# Mutating a minibinder against an ATP synthase alpha subunit domain

The target is an ATP synthase alpha subunit C-terminal domain-containing protein from leotiomyceta, possibly just one domain of it.

Target sequence: MAVSDMVPLIFAGVNGLLDTIPVNKILSWEADLLAHLKSSHPEIQQTIEKEGQVSKETEAKLKETIVAFNKSFSA

Starting binder: MKEITYDDLFEIIIEMIKRVLGLEDDEKLEKIARKLRSEKKESGSVSRPTKRSIMSDLVELVAKKDPTRGEKFEYIFKRVMES

Backbone model:
Amino acid sequence: MAVSDMVPLIFAGVNGLLDTIPVNKILSWEADLLAHLKSSHPEIQQTIEKEGQVSKETEAKLKETIVAFNKSFSA
Amino acid sequence: MKEITYDDLFEIIIEMIKRVLGLEDDEKLEKIARKLRSEKKESGSVSRPTKRSIMSDLVELVAKKDPTRGEKFEYIFKRVMES
């Protein structure tokens, strides 16, 4: 697992975006989120890799993306 | 363009916690950040025992703000570090 894959997962934990995801579904949530980011929002991870940090702009975009993804995942 | 290492990941997580949880002035978090930077500067990398200690301290800080978030953060953090 690349570090750029780890950042979105840990970000969700810090931001409380996993609070509504049951523990027994976190594994599938991880896989599905990473696939979603790579297929639909590849620029988020690319920017993190390029900059070596998560800017305020990238944080906002990542949070918005995960919030929207969680609605689909939980529905 | 620099590749991100596991040591860089910990810096990213610390800064993220500061910003998201409003802990910019937290003394414990600043001590954690200084320990990480000191070991990186001295040795070029952060030892596994130090990484475990920092992970435990960060989980505690998050759980103190919100126990439910802390439980999920600990779960995902351990999973990521073990994968």

All structures and binding effects here are model predictions, and experiments might show something different.

## p.Tyr6Met

How does p.Tyr6Met look for binding? Very promising: predicted binding improves greatly. In the binder's first helix, Tyr6 touches the target's Met6. Methionine keeps that contact and also reaches the target's Val3, perhaps because a flexible chain fits this nonpolar patch better than a rigid ring. This variant becomes the working design.

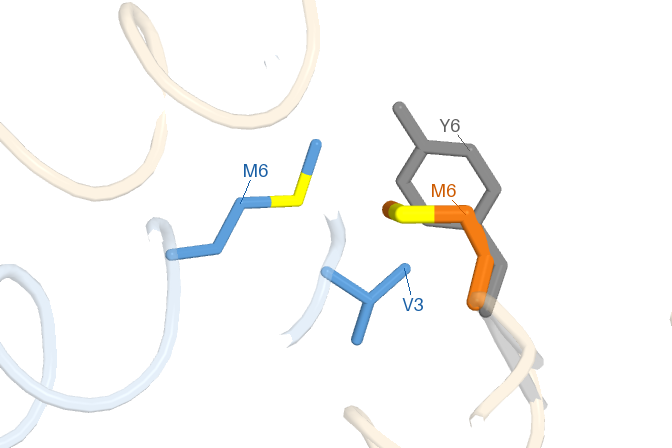
p.Tyr6Met beside target Val3 and Met6, with the old side chain gray, the new one orange and target residues blue. These views use one predicted model apiece and draw its polar contacts as dashes; the text follows the consensus of the predictions, so the two can differ.

## p.Thr68Lys

Imagine a binder that differs from the working design only by p.Thr68Lys. How would its affinity compare? It is predicted to be roughly unchanged. Thr68, in the binder's fourth helix, rests against the target's Asp19. Lysine does too, adding a hydrogen bond to that residue's backbone, but the extra bond brings no evident benefit. The working design keeps threonine.

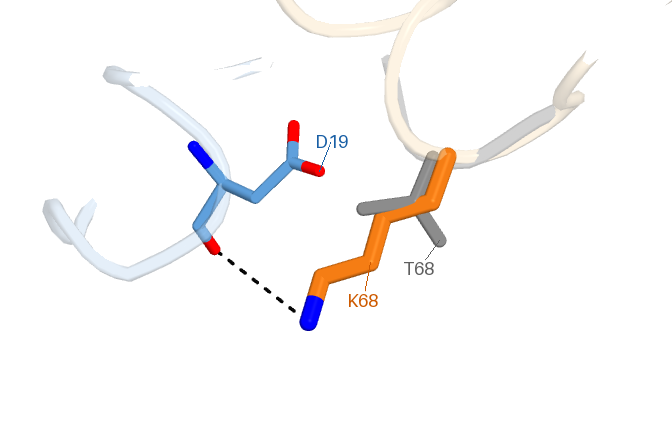
p.Thr68Lys next to target Asp19.

## p.Phe73Asn

Is p.Phe73Asn worth making? Probably not, as binding is predicted to fall sharply. Phe73, in the fourth helix, lies across the target's Gly13 and Val14. Asparagine hydrogen-bonds to the Gly13 backbone but loses Val14. Glycine has no side chain and leaves room for a broad ring, which a small amide probably cannot replace. Phe73 stays.

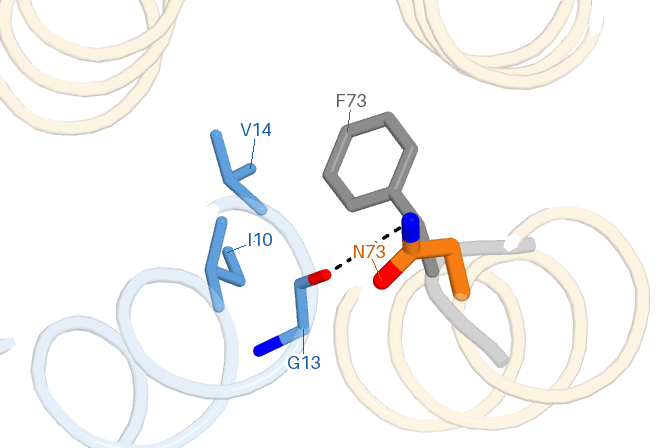
p.Phe73Asn with target Ile10, Gly13 and Val14.

## p.Ile4Tyr + p.Ile13Met + p.Met16Glu

Is p.Ile4Tyr + p.Ile13Met + p.Met16Glu predicted to be the better binder? No, it is predicted to be much worse. In the binder's opening loop, Tyr4 retains the target's Val3 and Glu49, gives up Ile48 and hydrogen-bonds to the Gly52 backbone. Met13 meets the target's Ile10, as isoleucine did.

Position 16, in the first helix, loses its nonpolar contacts with the target's Phe11 and Val14 and puts a negative charge near the target's Glu59. Repulsion is a plausible culprit, though no mutation is isolated here. All three are dropped.

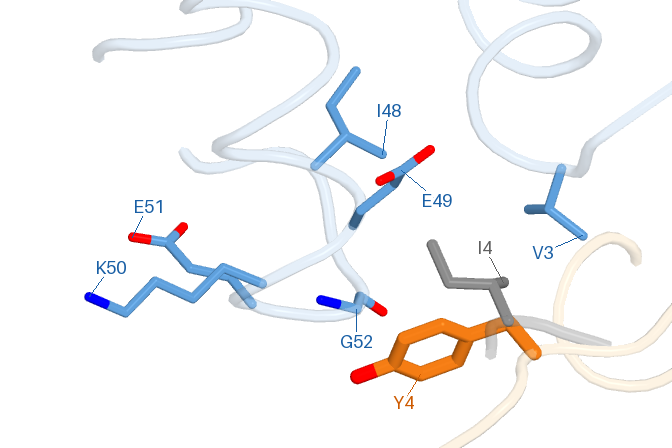
p.Ile4Tyr among target Val3, Ile48, Glu49, Lys50, Glu51 and Gly52.

## p.Ile4Leu

Is p.Ile4Leu neutral as far as binding goes? No, it is predicted to be beneficial. The binder's Ile4 touches the target's Val3, Ile48 and Glu49, and leucine keeps the nonpolar pair while trading Glu49 for Gly52. Leucine branches farther from the backbone, which may suit this spot, though such similar contacts do little to explain the gain. Leu4 joins the working design.

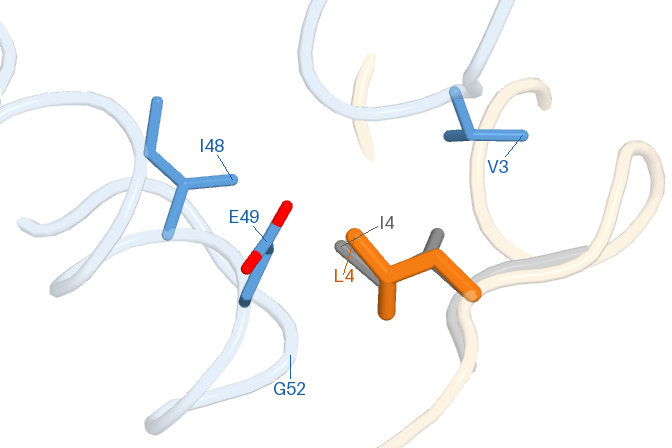
p.Ile4Leu with target Val3, Ile48, Glu49 and Gly52.

## p.Leu9Thr

Relative to the working design, does p.Leu9Thr bind more tightly or more loosely? Much more loosely, the prediction says. From the first helix, Leu9 spans the target's Val3, Met6 and Val7, whereas threonine reaches only Met6. A shorter, partly polar side chain probably leaves this greasy surface poorly covered. Leucine is retained.

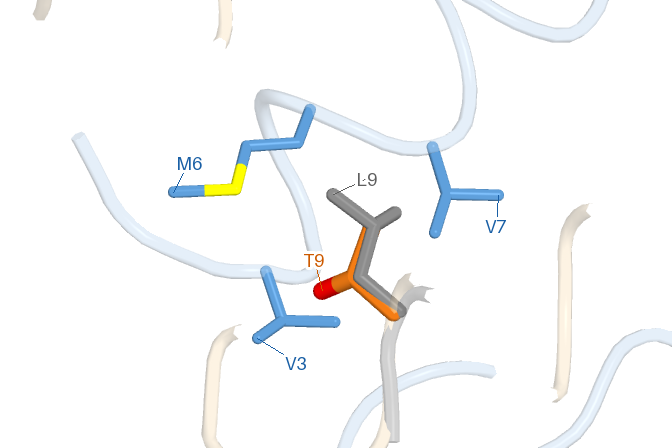
p.Leu9Thr facing target Val3, Met6 and Val7.

## p.Met16Val + p.Arg19Phe + p.Arg69Lys

How does p.Met16Val + p.Arg19Phe + p.Arg69Lys look for binding? Poor, with a large predicted decline. Val16 holds on to the target's Phe11 and Val14 and swaps Ile10 for Val54. Phe19, in the first helix, stays beside the target's Lys56 and Glu59, but loses arginine's salt bridge to Glu59 and its hydrogen bond to the Val54 backbone.

In the fourth helix, Lys69 keeps arginine's neighbors but not its hydrogen bond to the target's Val14 backbone. The lost polar links may matter, but the blame cannot be divided, and the set is discarded.

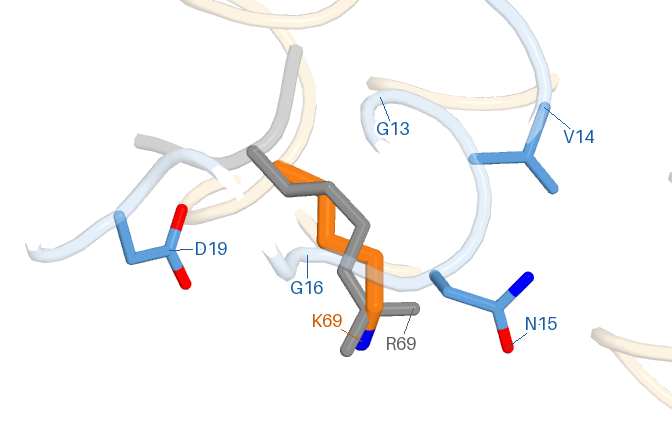
p.Arg69Lys near target Gly13, Val14, Asn15, Gly16 and Asp19.

## p.Phe73Met

Suppose the only change is p.Phe73Met. How would affinity compare? The computed affinity is far lower. Methionine is nonpolar and touches the target's Gly13 and Val14 just as phenylalanine does, so the local contacts alone do not explain the drop. A thin, flexible chain may cover this surface less fully than a flat ring. The working design is unchanged.

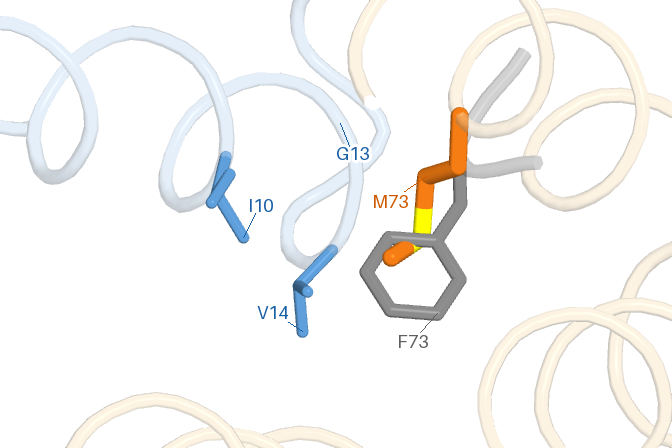
p.Phe73Met alongside target Ile10, Gly13 and Val14.

## p.Phe73Ile

Would p.Phe73Ile be worth it? Probably not: a steep fall in binding is predicted. Isoleucine also meets the target's Gly13 and Val14, while the binder's nearby Ile76 loses the target's Ile10 and Leu18. Together with the methionine result, this suggests that position 73 needs phenylalanine's size and shape as well as its hydrophobicity. The ring stays.

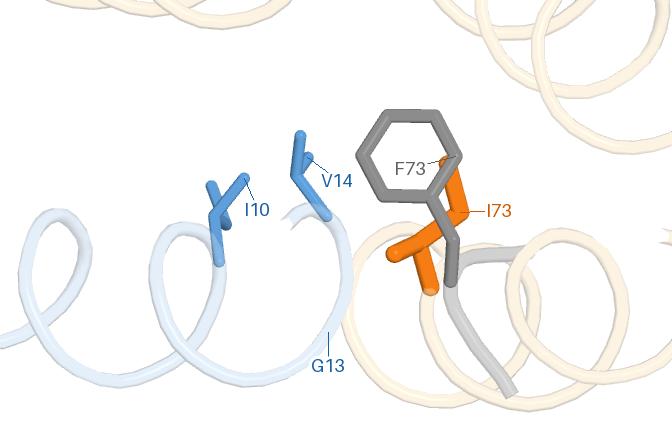
p.Phe73Ile beside target Ile10, Gly13 and Val14.

## p.Met6Tyr

Is p.Met6Tyr predicted to make a better binder? No, a worse one. This restores the original tyrosine, now with Leu4 present. Either side chain touches only the target's Met6 in this setting, so reaching Val3 cannot be the whole reason for methionine's advantage. The preference holds in both directions, and the binder keeps Met6.

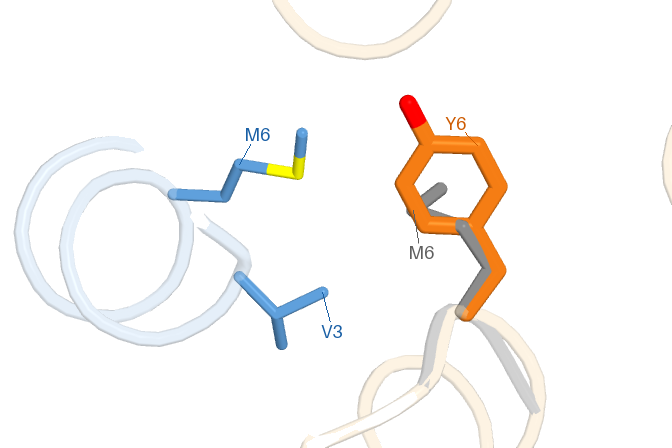
p.Met6Tyr with target Val3 and Met6.

## p.Leu9Val

Is p.Leu9Val a neutral change? No, it is predicted to be detrimental. Valine keeps the target's Val7 but loses Val3 and Met6. The penalty is milder than with the similarly sized threonine, suggesting that both reach and nonpolar character count. Both residues also branch close to the backbone, which helices tend to disfavor. Leu9 remains.

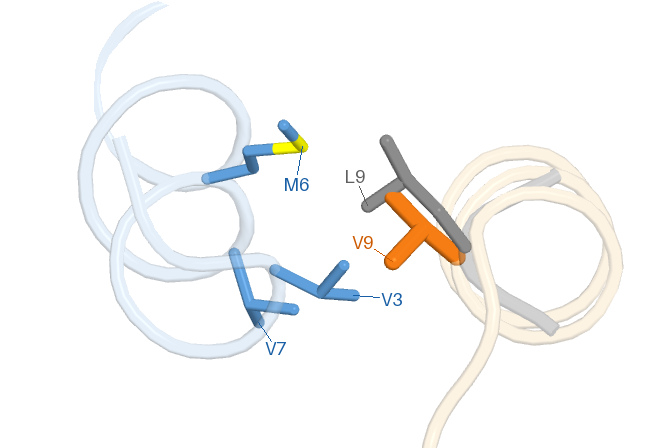
p.Leu9Val opposite target Val3, Met6 and Val7.

## p.Val20Leu + p.Leu21Asp + p.Phe73Arg

Is p.Val20Leu + p.Leu21Asp + p.Phe73Arg a tighter or a looser binder than the working design? Far looser, as modelled. In the first helix, Leu20 keeps the target's Val14 but loses Asn15, and Asp21 gives up leucine's faint touch on Val14. Arg73 retains the target's Gly13 but not Val14. Given the other substitutions at 73, removing the ring could be enough to explain the loss, though the other mutations may contribute. None is kept.

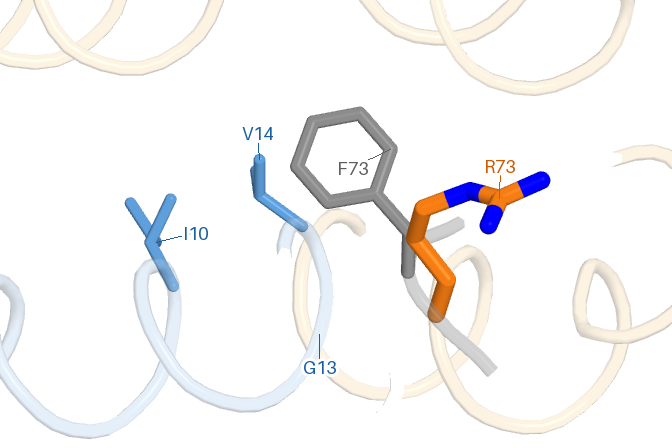
p.Phe73Arg against target Ile10, Gly13 and Val14.

## p.Lys2Tyr

How does p.Lys2Tyr look for binding? Unremarkable, with predicted binding about the same. Lys2, in the binder's opening loop, only grazes the target's Glu49, and tyrosine finds no lasting partner. The position seems too peripheral for either a charge or a ring to matter much. The working design keeps lysine.

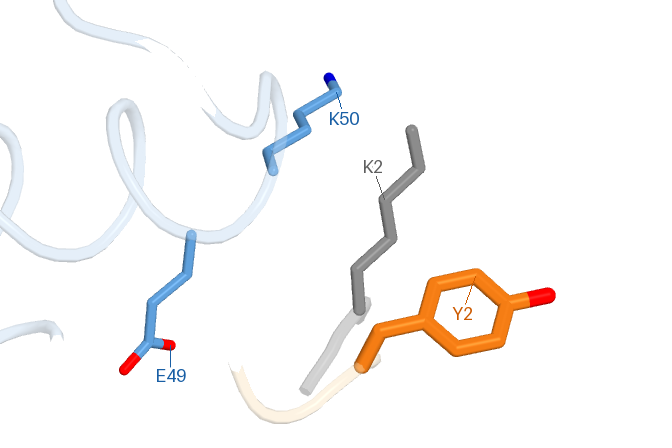
p.Lys2Tyr near target Glu49 and Lys50.

## p.Val20Ala

Picture the working design with just p.Val20Ala. How would its affinity compare? The predicted affinity is comparable. The binder's Val20 sits against the target's Val14 and Asn15, which the smaller alanine merely brushes. Those contacts apparently add little, or alanine's liking for helices offsets their loss. With nothing gained, valine stays.

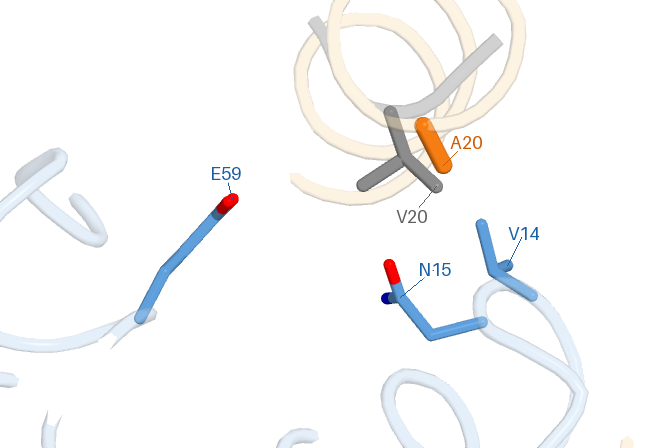
p.Val20Ala with target Val14, Asn15 and Glu59.

## p.Leu4Val + p.Arg79Pro + p.Ser83Val

Is p.Leu4Val + p.Arg79Pro + p.Ser83Val worth making? Probably not, since predicted binding drops heavily. Val4 keeps the target's Val3 and picks up Glu49 but loses Ile48 and Gly52. Pro79 gives up arginine's salt bridge to the target's Glu30 and its contact with Leu27, and proline may also distort the fourth helix. At the binder's tail, Val83 loses serine's contact with the target's Met1. Any of these could contribute, and all are left behind.

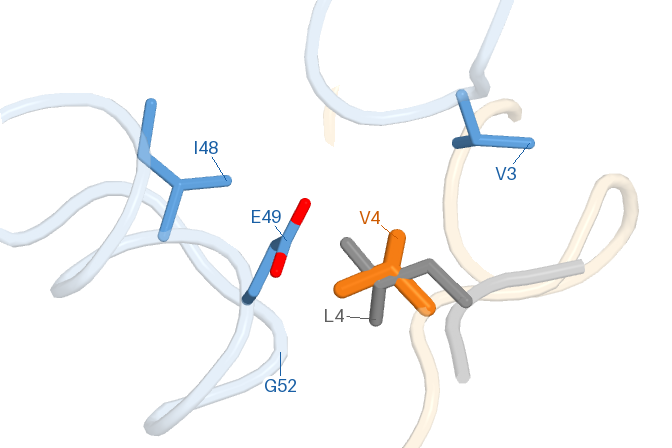
p.Leu4Val among target Val3, Ile48, Glu49 and Gly52.

## p.Ile12Pro

Is p.Ile12Pro predicted to be the better binder? No, it comes out far worse. The binder's Ile12 touches the target's Val7 and Gln53, and proline holds neither. Farther along the first helix, Arg19 loses its hydrogen bond to the target's Val54 backbone and its contact with Lys56. Proline lacks the backbone hydrogen that helices rely on, so it may disturb this whole stretch. Ile12 is retained.

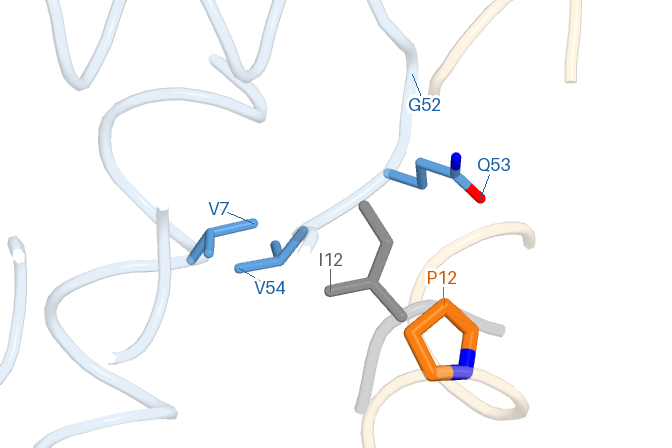
p.Ile12Pro with target Val7, Gly52, Gln53 and Val54.

## p.Arg69Thr

Is p.Arg69Thr neutral for binding? Yes, it is predicted to be about neutral. The binder's Arg69 hydrogen-bonds to the target's Val14 backbone and lies along Asn15 and Gly16. Threonine keeps Gly16 and hydrogen-bonds to Asp19 instead, so one polar link may stand in for another. This also makes the bond lost at position 69 a less likely cause of the decline in the trial containing p.Arg69Lys. Arginine stays.

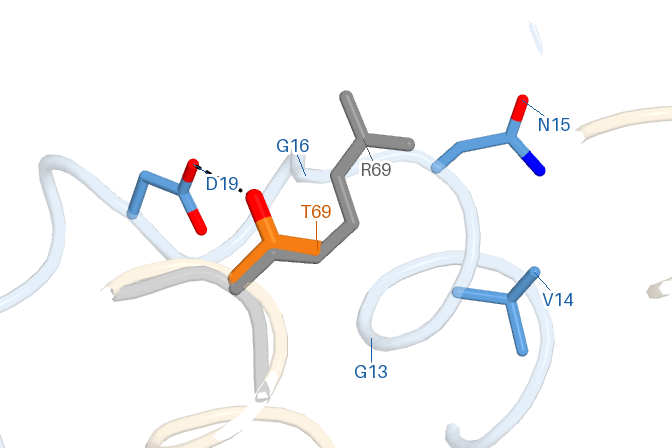
p.Arg69Thr beside target Gly13, Val14, Asn15, Gly16 and Asp19.

## p.Met1Ser + p.Met16Leu + p.Thr68Lys

Relative to the working design, is p.Met1Ser + p.Met16Leu + p.Thr68Lys tighter or looser? It is predicted to be tighter. The binder's first residue has no stable contact before or after. Leu16 keeps the target's Phe11 and exchanges Ile10 and Val14 for Val54, while Lys68 rests against the target's Asp19 as threonine did.

Since p.Thr68Lys alone made little difference earlier, a better nonpolar fit at position 16 is the likeliest explanation, but no trial isolates it. All three mutations are carried forward.

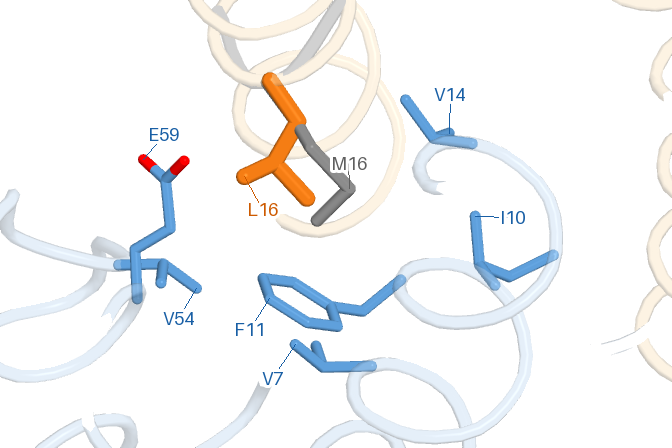
p.Met16Leu surrounded by target Val7, Ile10, Phe11, Val14, Val54 and Glu59.

## The resulting binder

The best design overall carries p.Met1Ser + p.Ile4Leu + p.Tyr6Met + p.Met16Leu + p.Thr68Lys. It is predicted to bind far better than the starting binder, and its modelled interface is confident.

Final sequence: SKELTMDDLFEIIIELIKRVLGLEDDEKLEKIARKLRSEKKESGSVSRPTKRSIMSDLVELVAKKDPKRGEKFEYIFKRVMES

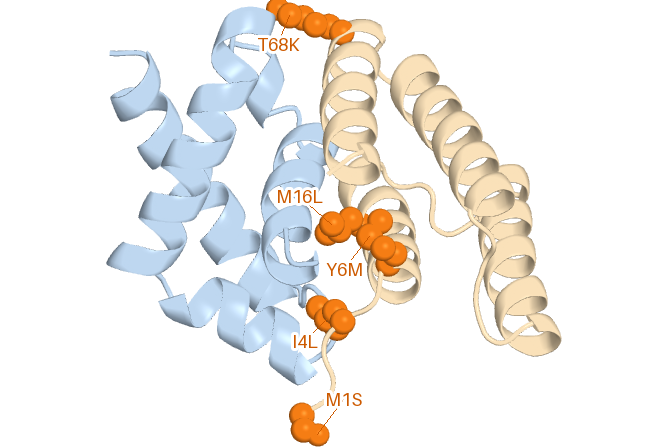
The whole final complex, with the target pale blue, the binder pale orange and the side chains that differ from the start as orange spheres.

## What this target wants

The predictions favor well-fitted nonpolar side chains along the target's helical surface from Val3 to Val14. On the binder, that means leucine at 4 against the target's Val3 and Ile48, methionine over tyrosine at 6, and leucine at 9 to span the target's Val3, Met6 and Val7. Position 73 favors phenylalanine over the target's Gly13 and Val14: every replacement tried fares much worse, though no other aromatic residue is tested. Ile12 is worth keeping, and leucine at 16 is favored as part of a combination. The binder's Ile13, Ile17, Ile76, Phe77 and Val80 complete the modelled nonpolar face, but are not tested individually.

Around that core, the model retains salt bridges from the binder's Arg19 and Arg79 to the target's Glu59 and Glu30, respectively, and hydrogen bonds from the binder's Lys72 to the target's backbone. Keeping them is prudent, although their separate worth is unknown. Binder positions 2, 20, 68 and 69 tolerate the single mutations tried.

The predictions argue against shortening Leu9, removing the ring at 73 or putting proline in a contact helix, and more tentatively against an acidic residue at 16 near the target's Glu59. They also give little reason to trade a close nonpolar fit for an extra hydrogen bond.